The target is an AraC family transcriptional regulator from Limnohabitans sp., possibly a single domain of it.

Target sequence: MDTFEAFKARKLSEGYDEVLLREWSPGFANEPHEHPFDTDAVVAQGEYWLTMNGQTTHFKTGEVFQVARGVTHSERYGAEGAVFWAARKN

Starting nanobody binder, numbered sequentially along the chain: QVQLVQSGGGLVQAGGSLRLSCAASVRNVILDYMGWYRQAPGKQRELVADISRRGRASYADSGKGRFTISRDNAKNTVYLQMNRLKPEDTAVYYCHAEGSSEPYIQAWGQGTQVTVSS

In silico complex, binder last:
């Protein structure tokens, strides 16, 4: 796994507008929602379940996921929480 | 709708300190992240620091070791303590807040000028 700095430099060079580190509380789950930006992210720590398009996918540390703008999704985080490195295109 | 009201900022000599504050007016909205961005003339807006609801902070390298972000969830207020200021810290500083509820919430403060003289 790259460092956050390496991931950030690469994603910015690929044309993403912002790259952020985001942490989420252990066991947190949210209601279905959508974002006004595209997201390309990697699970940097912990694990995460993404429910999107009627399907739930499990992501472990090191695994990548994408959520397109306007796509309804919900999230559930593992017992240790999760940390993402998230690249956003506005 | 969330409104962010900033305070602090101004002119200070190099080596000095400033404390920025930003209060969010919210009702029934959870702000997952609050933070500070800055924009110097001719440059892109950049993240300075942000902090989760649990108090986990992240810092850009430019301010690491000199800046401290903190958050008072009861007041929906975020603070940025800036120590050992340098002329290159001169910029307009913007408060930012984000919530991943339905609907997604993002809000920006109006900005405050921080000027560090050499």
């Amino acid at each position: 796994m790259d460092t956050f700095e390496a991931f950030k430099a690469r994603k910015l060079s690929e044309g993403y507008d912002e790259v952020l580190l985001r942490e989420w509380s252990p066991g947190f789950a949210n209601e279905p929602h959508e974002h006004p930006f595209d997201t390309d992210a990697v699970v940097a720590q912990g694990e995460y379940w993404l429910t999107m398009n009627g399907q739930t996918t499990h992501f472990k540390t090191g695994e990548v996921f994408q959520v397109a703008r306007g796509v309804t999704h919900s999230e559930r985080y593992g017992a240790e929480g999760a940390v993402f490195w998230a690249a956003r295109k506005n | 709708q969330v409104q962010l009201v900033q305070s602090g900022g101004g002119l200070v000599q190099a080596g000095g300190s400033l404390r920025l504050s930003c209060a969010a007016s919210v009702r029934n909205v959870i702000l997952d992240y609050m933070g500070w961005y800055r924009q110097a003339p001719g440059k892109q807006r950049e993240l300075v620091a942000d902090i989760s609801r649990r108090g986990r902070a992240s810092y850009a390298d430019s301010g690491k070791g000199r800046f401290t972000i903190s958050r008072d969830n009861a007041k929906n207020t975020v603070y940025l303590q800036m120590n050992r200021l340098k002329p290159e810290d001169t910029a307009v500083y913007y408060c930012h807040a984000e919530g991943s509820s339905e609907p997604y919430i993002q809000a920006w403060g109006q900005g405050t000028q921080v000027t560090v003289s050499s």

Every structure here, and every gain, loss or lack of change in binding, is computed rather than measured.

What does Glu98Thr, in the binder's CDR3, do to the starting design?

Prediction: Binding is much weaker. Glu98 forms salt bridges with the target's Arg22 and Arg88, and without it the model cannot place the binder reliably. Threonine is short and neutral, so it probably leaves those positive charges without a partner. The starting design remains the incumbent, the best so far.

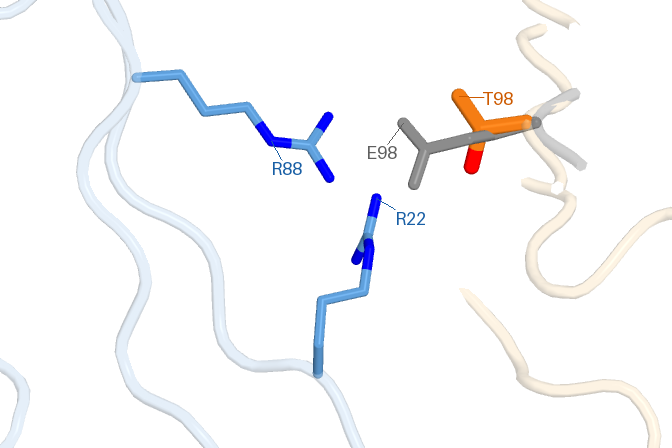
Glu98Thr overlaid on the earlier pose, with the old side chain gray, the new one orange, and target residues Arg22 and Arg88 blue. In every panel, a dashed line is a polar contact in that particular model; only those that persist from model to model count as bonds in the text.

How does the binder fare with Asp32Thr and Tyr33Leu in CDR1, Arg54Trp in CDR2 and Glu98Ile in CDR3?

Prediction: The effect is strongly negative, and the mutant is dropped. In the incumbent, Asp32 lies against target Trp24 and Arg54 against target Ser25, while Tyr33 rests on target Arg22 and hydrogen-bonds to the target's Glu23 backbone. The mutant has no dependable pose. Removing the charge at 98 again could be enough, though the other replacements may contribute.

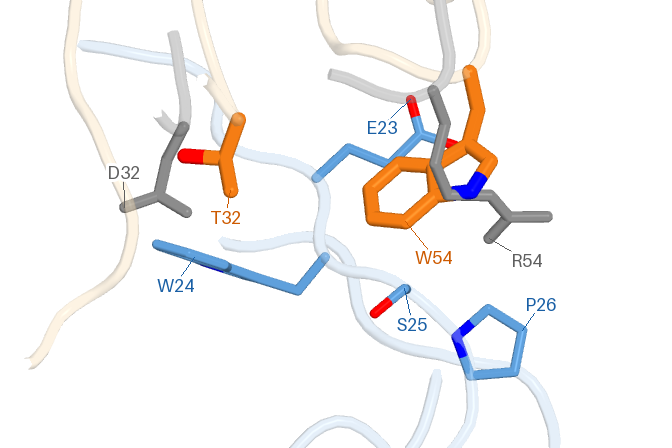
Arg54Trp and Asp32Thr with target Glu23, Trp24, Ser25 and Pro26.

What follows from Ser52Asn in CDR2 with Ser101Gln and Tyr104Leu in CDR3?

Prediction: This mutant is far less likely to bind, by the model, and the incumbent stays. Ser52 hydrogen-bonds to target Glu23, Ser101 only grazes target His33, and Tyr104 lies against the target's His35, Pro36 and Phe37. Leucine lacks the broad ring that suits this patch, which may help explain the mutant's uncertain placement, but no replacement is isolated.

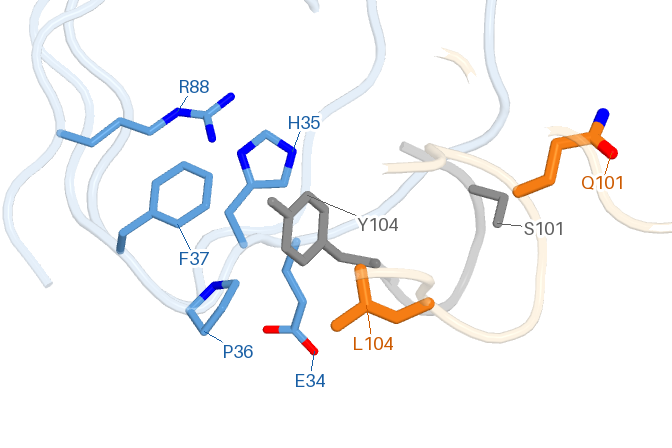
Tyr104Leu and Ser101Gln overlaid on the earlier pose, with target His35, Pro36 and Phe37.

What about Ile30Thr in CDR1, Arg54Lys in CDR2 and Pro103Ser in CDR3?

Prediction: Binding is stronger, and this mutant becomes the incumbent. Position 30 makes no lasting contact with either side chain. Arg54 rests on target Ser25, whereas Lys54 brushes target Glu23. Ser103 lightly meets the target from Ala29 to His33, where proline has no regular contact.

The pose also shifts: the binder's Tyr33 and Glu98 settle against target Trp24, and Ser100 against target Phe28. Meanwhile Ser52 loses its hold on target Glu23, and Arg56 no longer lies against that residue. Removing a rigid proline may let CDR3 fit better, but the credit belongs to the set.

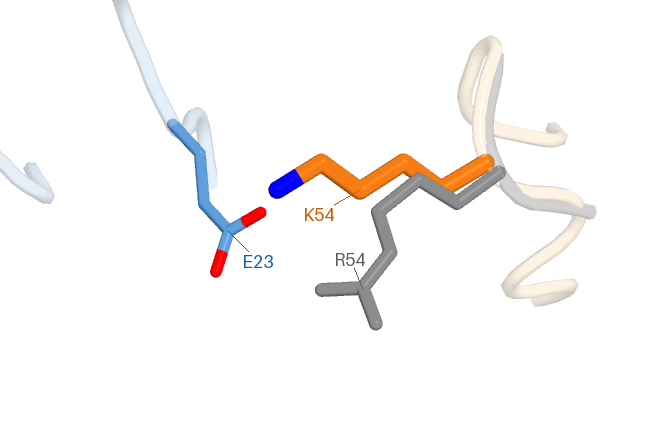
Arg54Lys near target Glu23, with the old binder overlaid on the new pose.

What happens with Glu102Gly alone, in CDR3?

Prediction: The replacement is advantageous and is carried forward. Both glutamate and glycine bond backbone to backbone with the target's Asn30 and Glu31, so the contacts do not explain the gain. Glycine may make the required loop shape easier to adopt, and it also removes a negative charge near target Glu31.

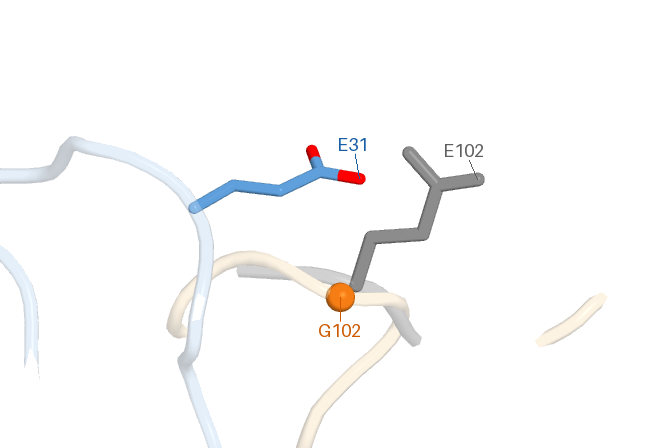
Glu102Gly beside target Glu31.

How do Asp32Phe, Lys54Ile and Gly102Asn, spread over the three CDRs, affect the design?

Prediction: They are very damaging, and none is kept. In the incumbent, Asp32 touches the target's Trp24 and Phe28, Lys54 now forms a salt bridge with target Glu23, and Gly102 makes its backbone bonds. The model finds no convincing arrangement for the mutant. Isoleucine cannot pair charges and asparagine is less flexible than glycine, so either could matter, as could the bulk at 32.

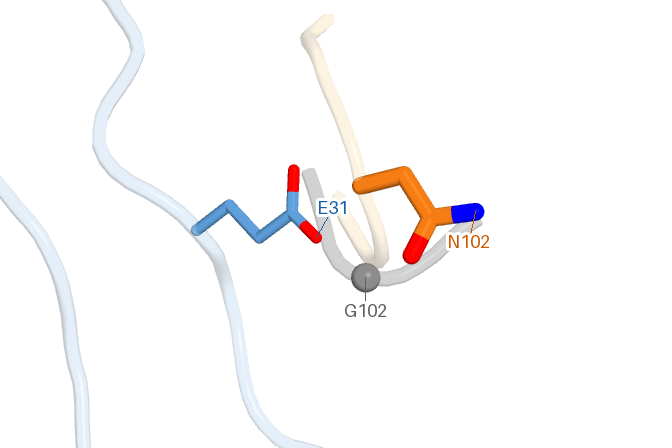
Gly102Asn beside target Glu31.

What comes of Asp32Tyr and Tyr33Gln in CDR1, Gly55Glu in CDR2 and Ser103Thr in CDR3?

Prediction: The effect is positive, and all four pass into the new incumbent. Tyr32 gives up the aspartate's contacts with target Trp24 and Phe28. Gln33 leaves Trp24 as well, but lies along target Arg22 and Glu23 and preserves the hydrogen bond to the Glu23 backbone. Position 55 stays out of steady contact, and Thr103 only skims target Asn30 and Glu31.

The binder shifts again, bringing its framework Leu47 against target Glu18 and Leu20, and its Asp50 against Leu20. Lys54 loses its salt bridge, and Ser100 loses contact with target Phe28 and its bond to the target's Ala29 backbone. Better packing along the target strand may outweigh these losses, though no single replacement can claim the gain.

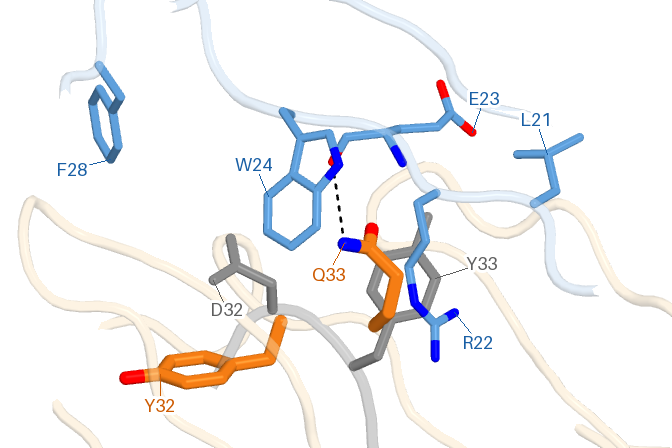
Tyr33Gln and Asp32Tyr with target Arg22, Glu23, Trp24 and Phe28.

What if Gln33Tyr, Lys54Arg and Gly102Glu restore three starting residues?

Prediction: Binding is far weaker, so the incumbent stands. Its Gln33 holds target Arg22 and Glu23, Lys54 leans on Glu23, and Gly102 bonds to the target's Glu31 backbone. The mutant's pose is unresolved. Reversing the helpful replacement at 102 probably costs something, but its share cannot be separated.

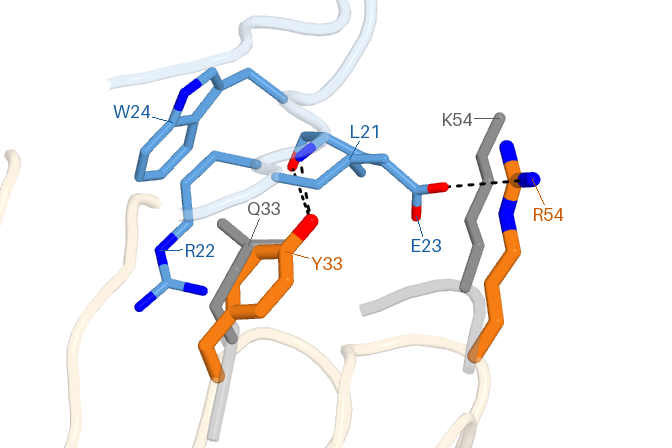
Gln33Tyr and Lys54Arg with target Leu21 to Trp24.

How does CDR3 respond to Gly99Asp, Ser100Ile and Thr103Gly?

Prediction: The mutant is much less likely to bind, by the model, and is set aside. Position 99 grazes target Trp24 either way. Ser100 rests on Trp24 and hydrogen-bonds to target Asn30, whereas Ile100, with no hydroxyl, lies against target Ser25 and bonds to it through its own backbone. Position 103 moves its light touch to target Trp24 and His35.

Nearby, Gly102 trades its bond with target Glu31 for one with His33, and Tyr104 no longer rests on target His35. In CDR2, Arg53 switches its hydrogen bond from target Ser25 to the Glu23 backbone. The new bonds apparently do not compensate for the rearranged loop.

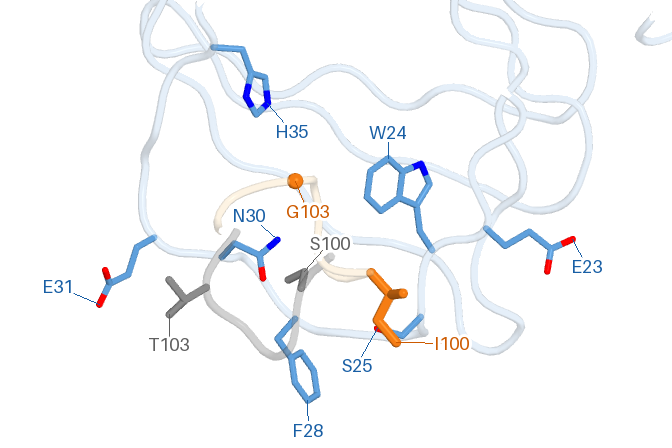
Ser100Ile and Thr103Gly with target Trp24, Ser25, Asn30, Glu31 and His35.

What is the effect of Leu31Arg in CDR1, Asp50Glu in CDR2 and Gly99Asn in CDR3?

Prediction: It is sharply negative, leaving the incumbent unchanged. Leu31 makes a hydrophobic contact with target Phe28, Asp50 touches target Leu20 and pairs with Arg22, and Gly99 sits lightly by target Trp24. The mutant cannot be placed with any certainty. Glutamate keeps the charge at 50 but may be too long, while the other replacements add bulk and polarity beside aromatic rings.

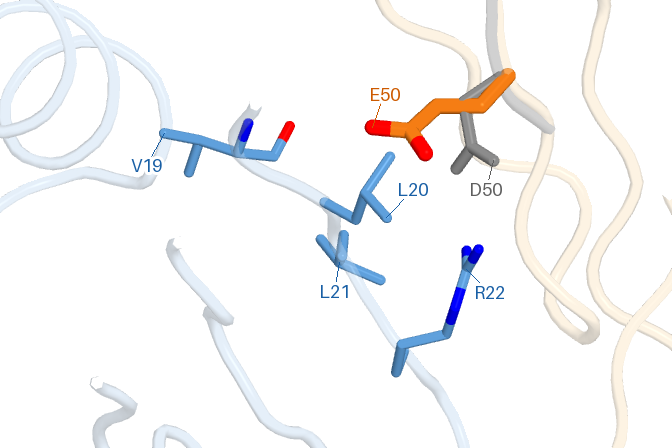
Asp50Glu overlaid on the earlier pose, with target Val19 to Arg22.

What does Glu98Arg do by itself?

Prediction: It is severely damaging and is discarded. Glu98 lies against target Arg22 and Trp24 and bridges to Arg22 and Arg88. With arginine there, no trustworthy pose emerges, plausibly because attraction becomes repulsion. Together with the threonine and isoleucine mutants, this points to a need for negative charge here.

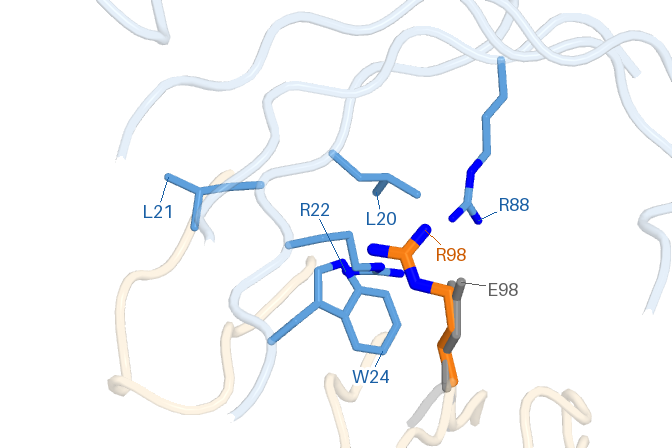
Glu98Arg overlaid on the earlier pose, with target Arg22, Trp24 and Arg88.

How do Gly99Pro, Thr103Lys and Tyr104Gln in CDR3 compare with the incumbent?

Prediction: Binding is much weaker, and the mutant is passed over. Gly99 and Thr103 make only glancing contacts, but Tyr104 now nestles against the target's Trp24, His33 and His35 and hydrogen-bonds to His35. Losing that ring, or stiffening the loop with proline, could account for the lack of a settled pose.

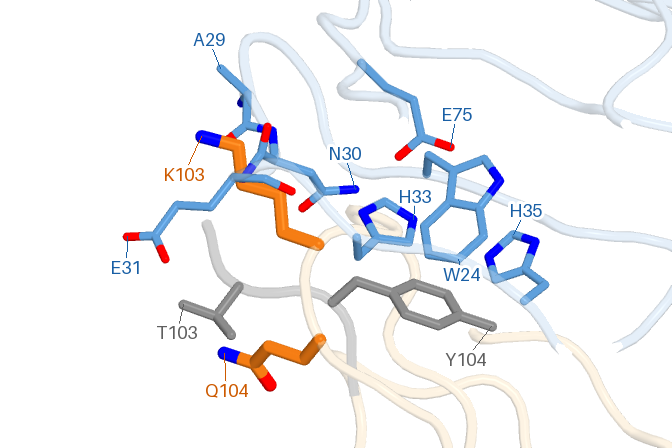
Tyr104Gln and Thr103Lys overlaid on the earlier pose, with target Trp24, Glu31, His33 and His35.

What results from Arg53Lys in CDR2 with Gly99Pro, Ser100Tyr and Gly102Ser in CDR3?

Prediction: The effect is heavily negative, and nothing is carried forward. Arg53 lies along target Glu23 and hydrogen-bonds to Ser25, while Gly99, Ser100 and Gly102 run past the target's Trp24, Asn30 and Glu31. The mutant's position is uncertain. All three CDR3 residues grow, which suggests crowding or strain, although lysine may also miss the arginine's bond.

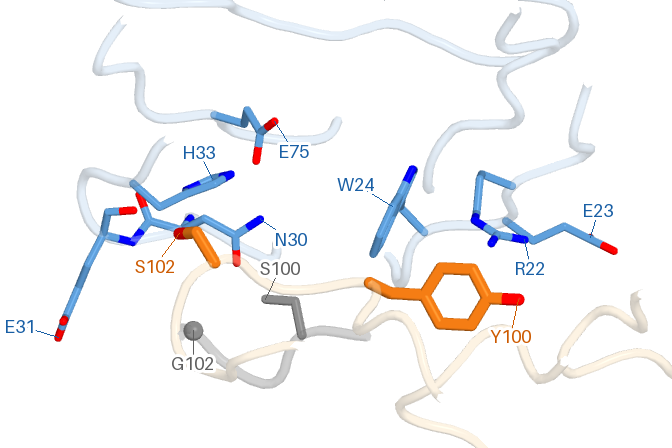
Ser100Tyr and Gly102Ser overlaid on the earlier pose, with target Trp24, Asn30 and Glu31.

What about Ser52Ala in CDR2 with Gly99Ala, Ser100Gly and Tyr104Leu in CDR3?

Prediction: By the model, binding becomes far less likely, and the incumbent holds. Its Ser52, Ser100 and Tyr104 hydrogen-bond to the target's Glu23, Asn30 and His35, respectively. The mutant lacks all those hydroxyls, adds a methyl near target Trp24 at 99, and has no reliable pose. The lost polar bonds and aromatic ring are plausible causes.

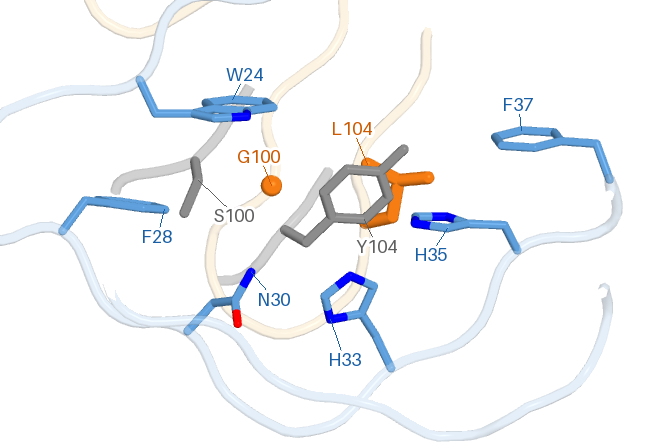
Tyr104Leu and Ser100Gly with target Trp24, Asn30, His33 and His35.

How does the binder respond to Gln33Arg in CDR1 with Arg53Ser and Arg56Asn in CDR2?

Prediction: The combination is highly damaging and is not retained. Gln33, Arg53 and Arg56 all meet target Glu23, the last through a salt bridge. The mutant removes positive charge around that glutamate and adds it beside target Arg22. Either change could explain why the model cannot settle on a pose.

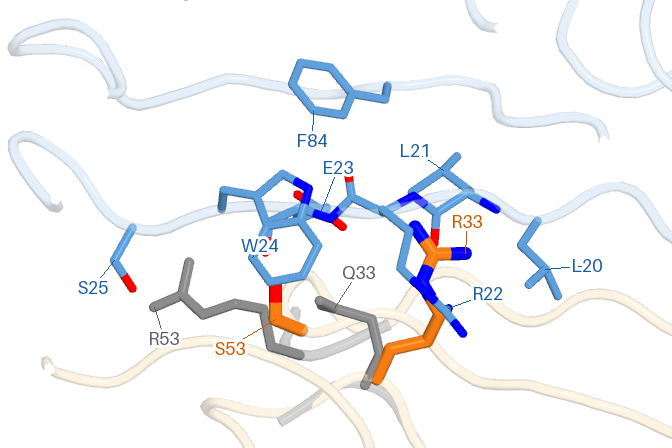
Gln33Arg and Arg53Ser overlaid on the earlier pose, with target Arg22, Glu23 and Ser25.

What follows from Leu31Pro in CDR1, Ser58Asn and Tyr59Thr in CDR2, and Ser100Gly in CDR3?

Prediction: Binding is a great deal weaker, so the incumbent remains. Asn58 keeps the serine's contact with target Phe4 and adds hydrogen bonds to target Lys8 and the Val19 backbone. Thr59 preserves the tyrosine's backbone bond to Lys8. However, Pro31 loses the leucine's contact with target Phe28, and Gly100 merely brushes that ring, giving up target Trp24 and Asn30. Glu98 also stops resting against target Arg22. These losses seem to outweigh the added bonds.

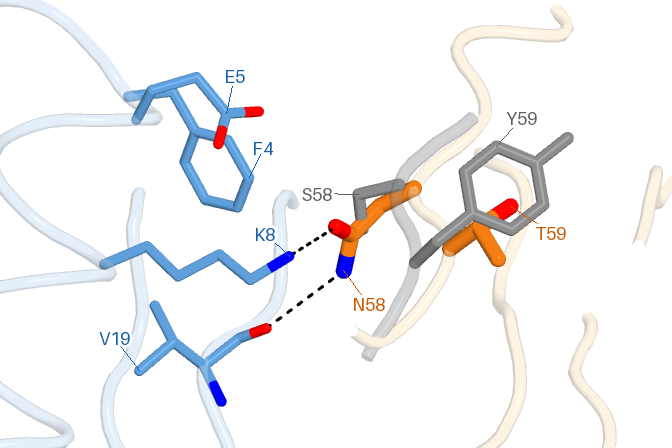
Ser58Asn and Tyr59Thr with target Phe4, Glu5, Lys8 and Val19.

What does Gln33Tyr do alone?

Prediction: The effect is strongly negative, and glutamine stays. Gln33 fits along target Arg22 and Glu23 and bonds to the Glu23 backbone, but the tyrosine mutant yields no credible pose. Tyrosine makes that same bond in earlier designs, so the preference appears to depend on context. Its ring may no longer fit beside the binder's Tyr32 or in the shifted pose.

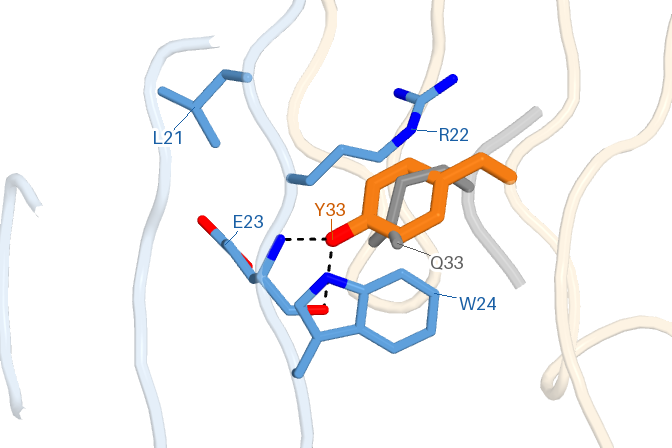
Gln33Tyr with target Leu21 to Trp24.

The best design overall carries Ile30Thr, Asp32Tyr, Tyr33Gln, Arg54Lys, Gly55Glu, Glu102Gly and Pro103Thr. Its predicted binding is much stronger than that of the start, and its interface is modelled with confidence.

Final sequence: QVQLVQSGGGLVQAGGSLRLSCAASVRNVTLYQMGWYRQAPGKQRELVADISRKERASYADSGKGRFTISRDNAKNTVYLQMNRLKPEDTAVYYCHAEGSSGTYIQAWGQGTQVTVSS

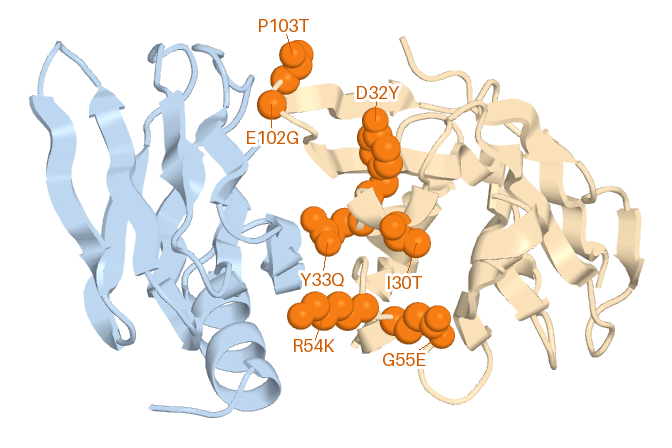
The final complex, with the target pale blue, the binder pale orange and side chains that differ from the start shown as orange spheres.

The predictions favor a binder that matches the charges on and around the target's Glu18 to Trp24 strand. Acidic Glu98 faces the target's Arg22 and Arg88, and Asp50 also pairs with Arg22. Around target Glu23 sit the binder's Ser52 hydroxyl, basic Arg53, Lys54 and Arg56, and Gln33, whose slimmer polar side chain is preferred to tyrosine in this setting.

In CDR3, they favor small residues at 99 and 100, with the Ser100 hydroxyl reaching target Asn30, glycine at 102 for the backbone pairing with target Glu31, and tyrosine at 104 against the target's Trp24, His33 and His35. The binder's Leu31 and Leu47 supply hydrophobic contact with target Phe28 and Leu20, respectively.

Single replacements support the preferences at 33, 98 and 102, while the others are inferred from contacts and combined changes. The predictions argue against neutralizing or reversing the charge at 98 and, less directly, against crowding CDR3, removing the ring at 104, stripping positive charge from around target Glu23, or trading central contacts for hydrogen bonds at the edge.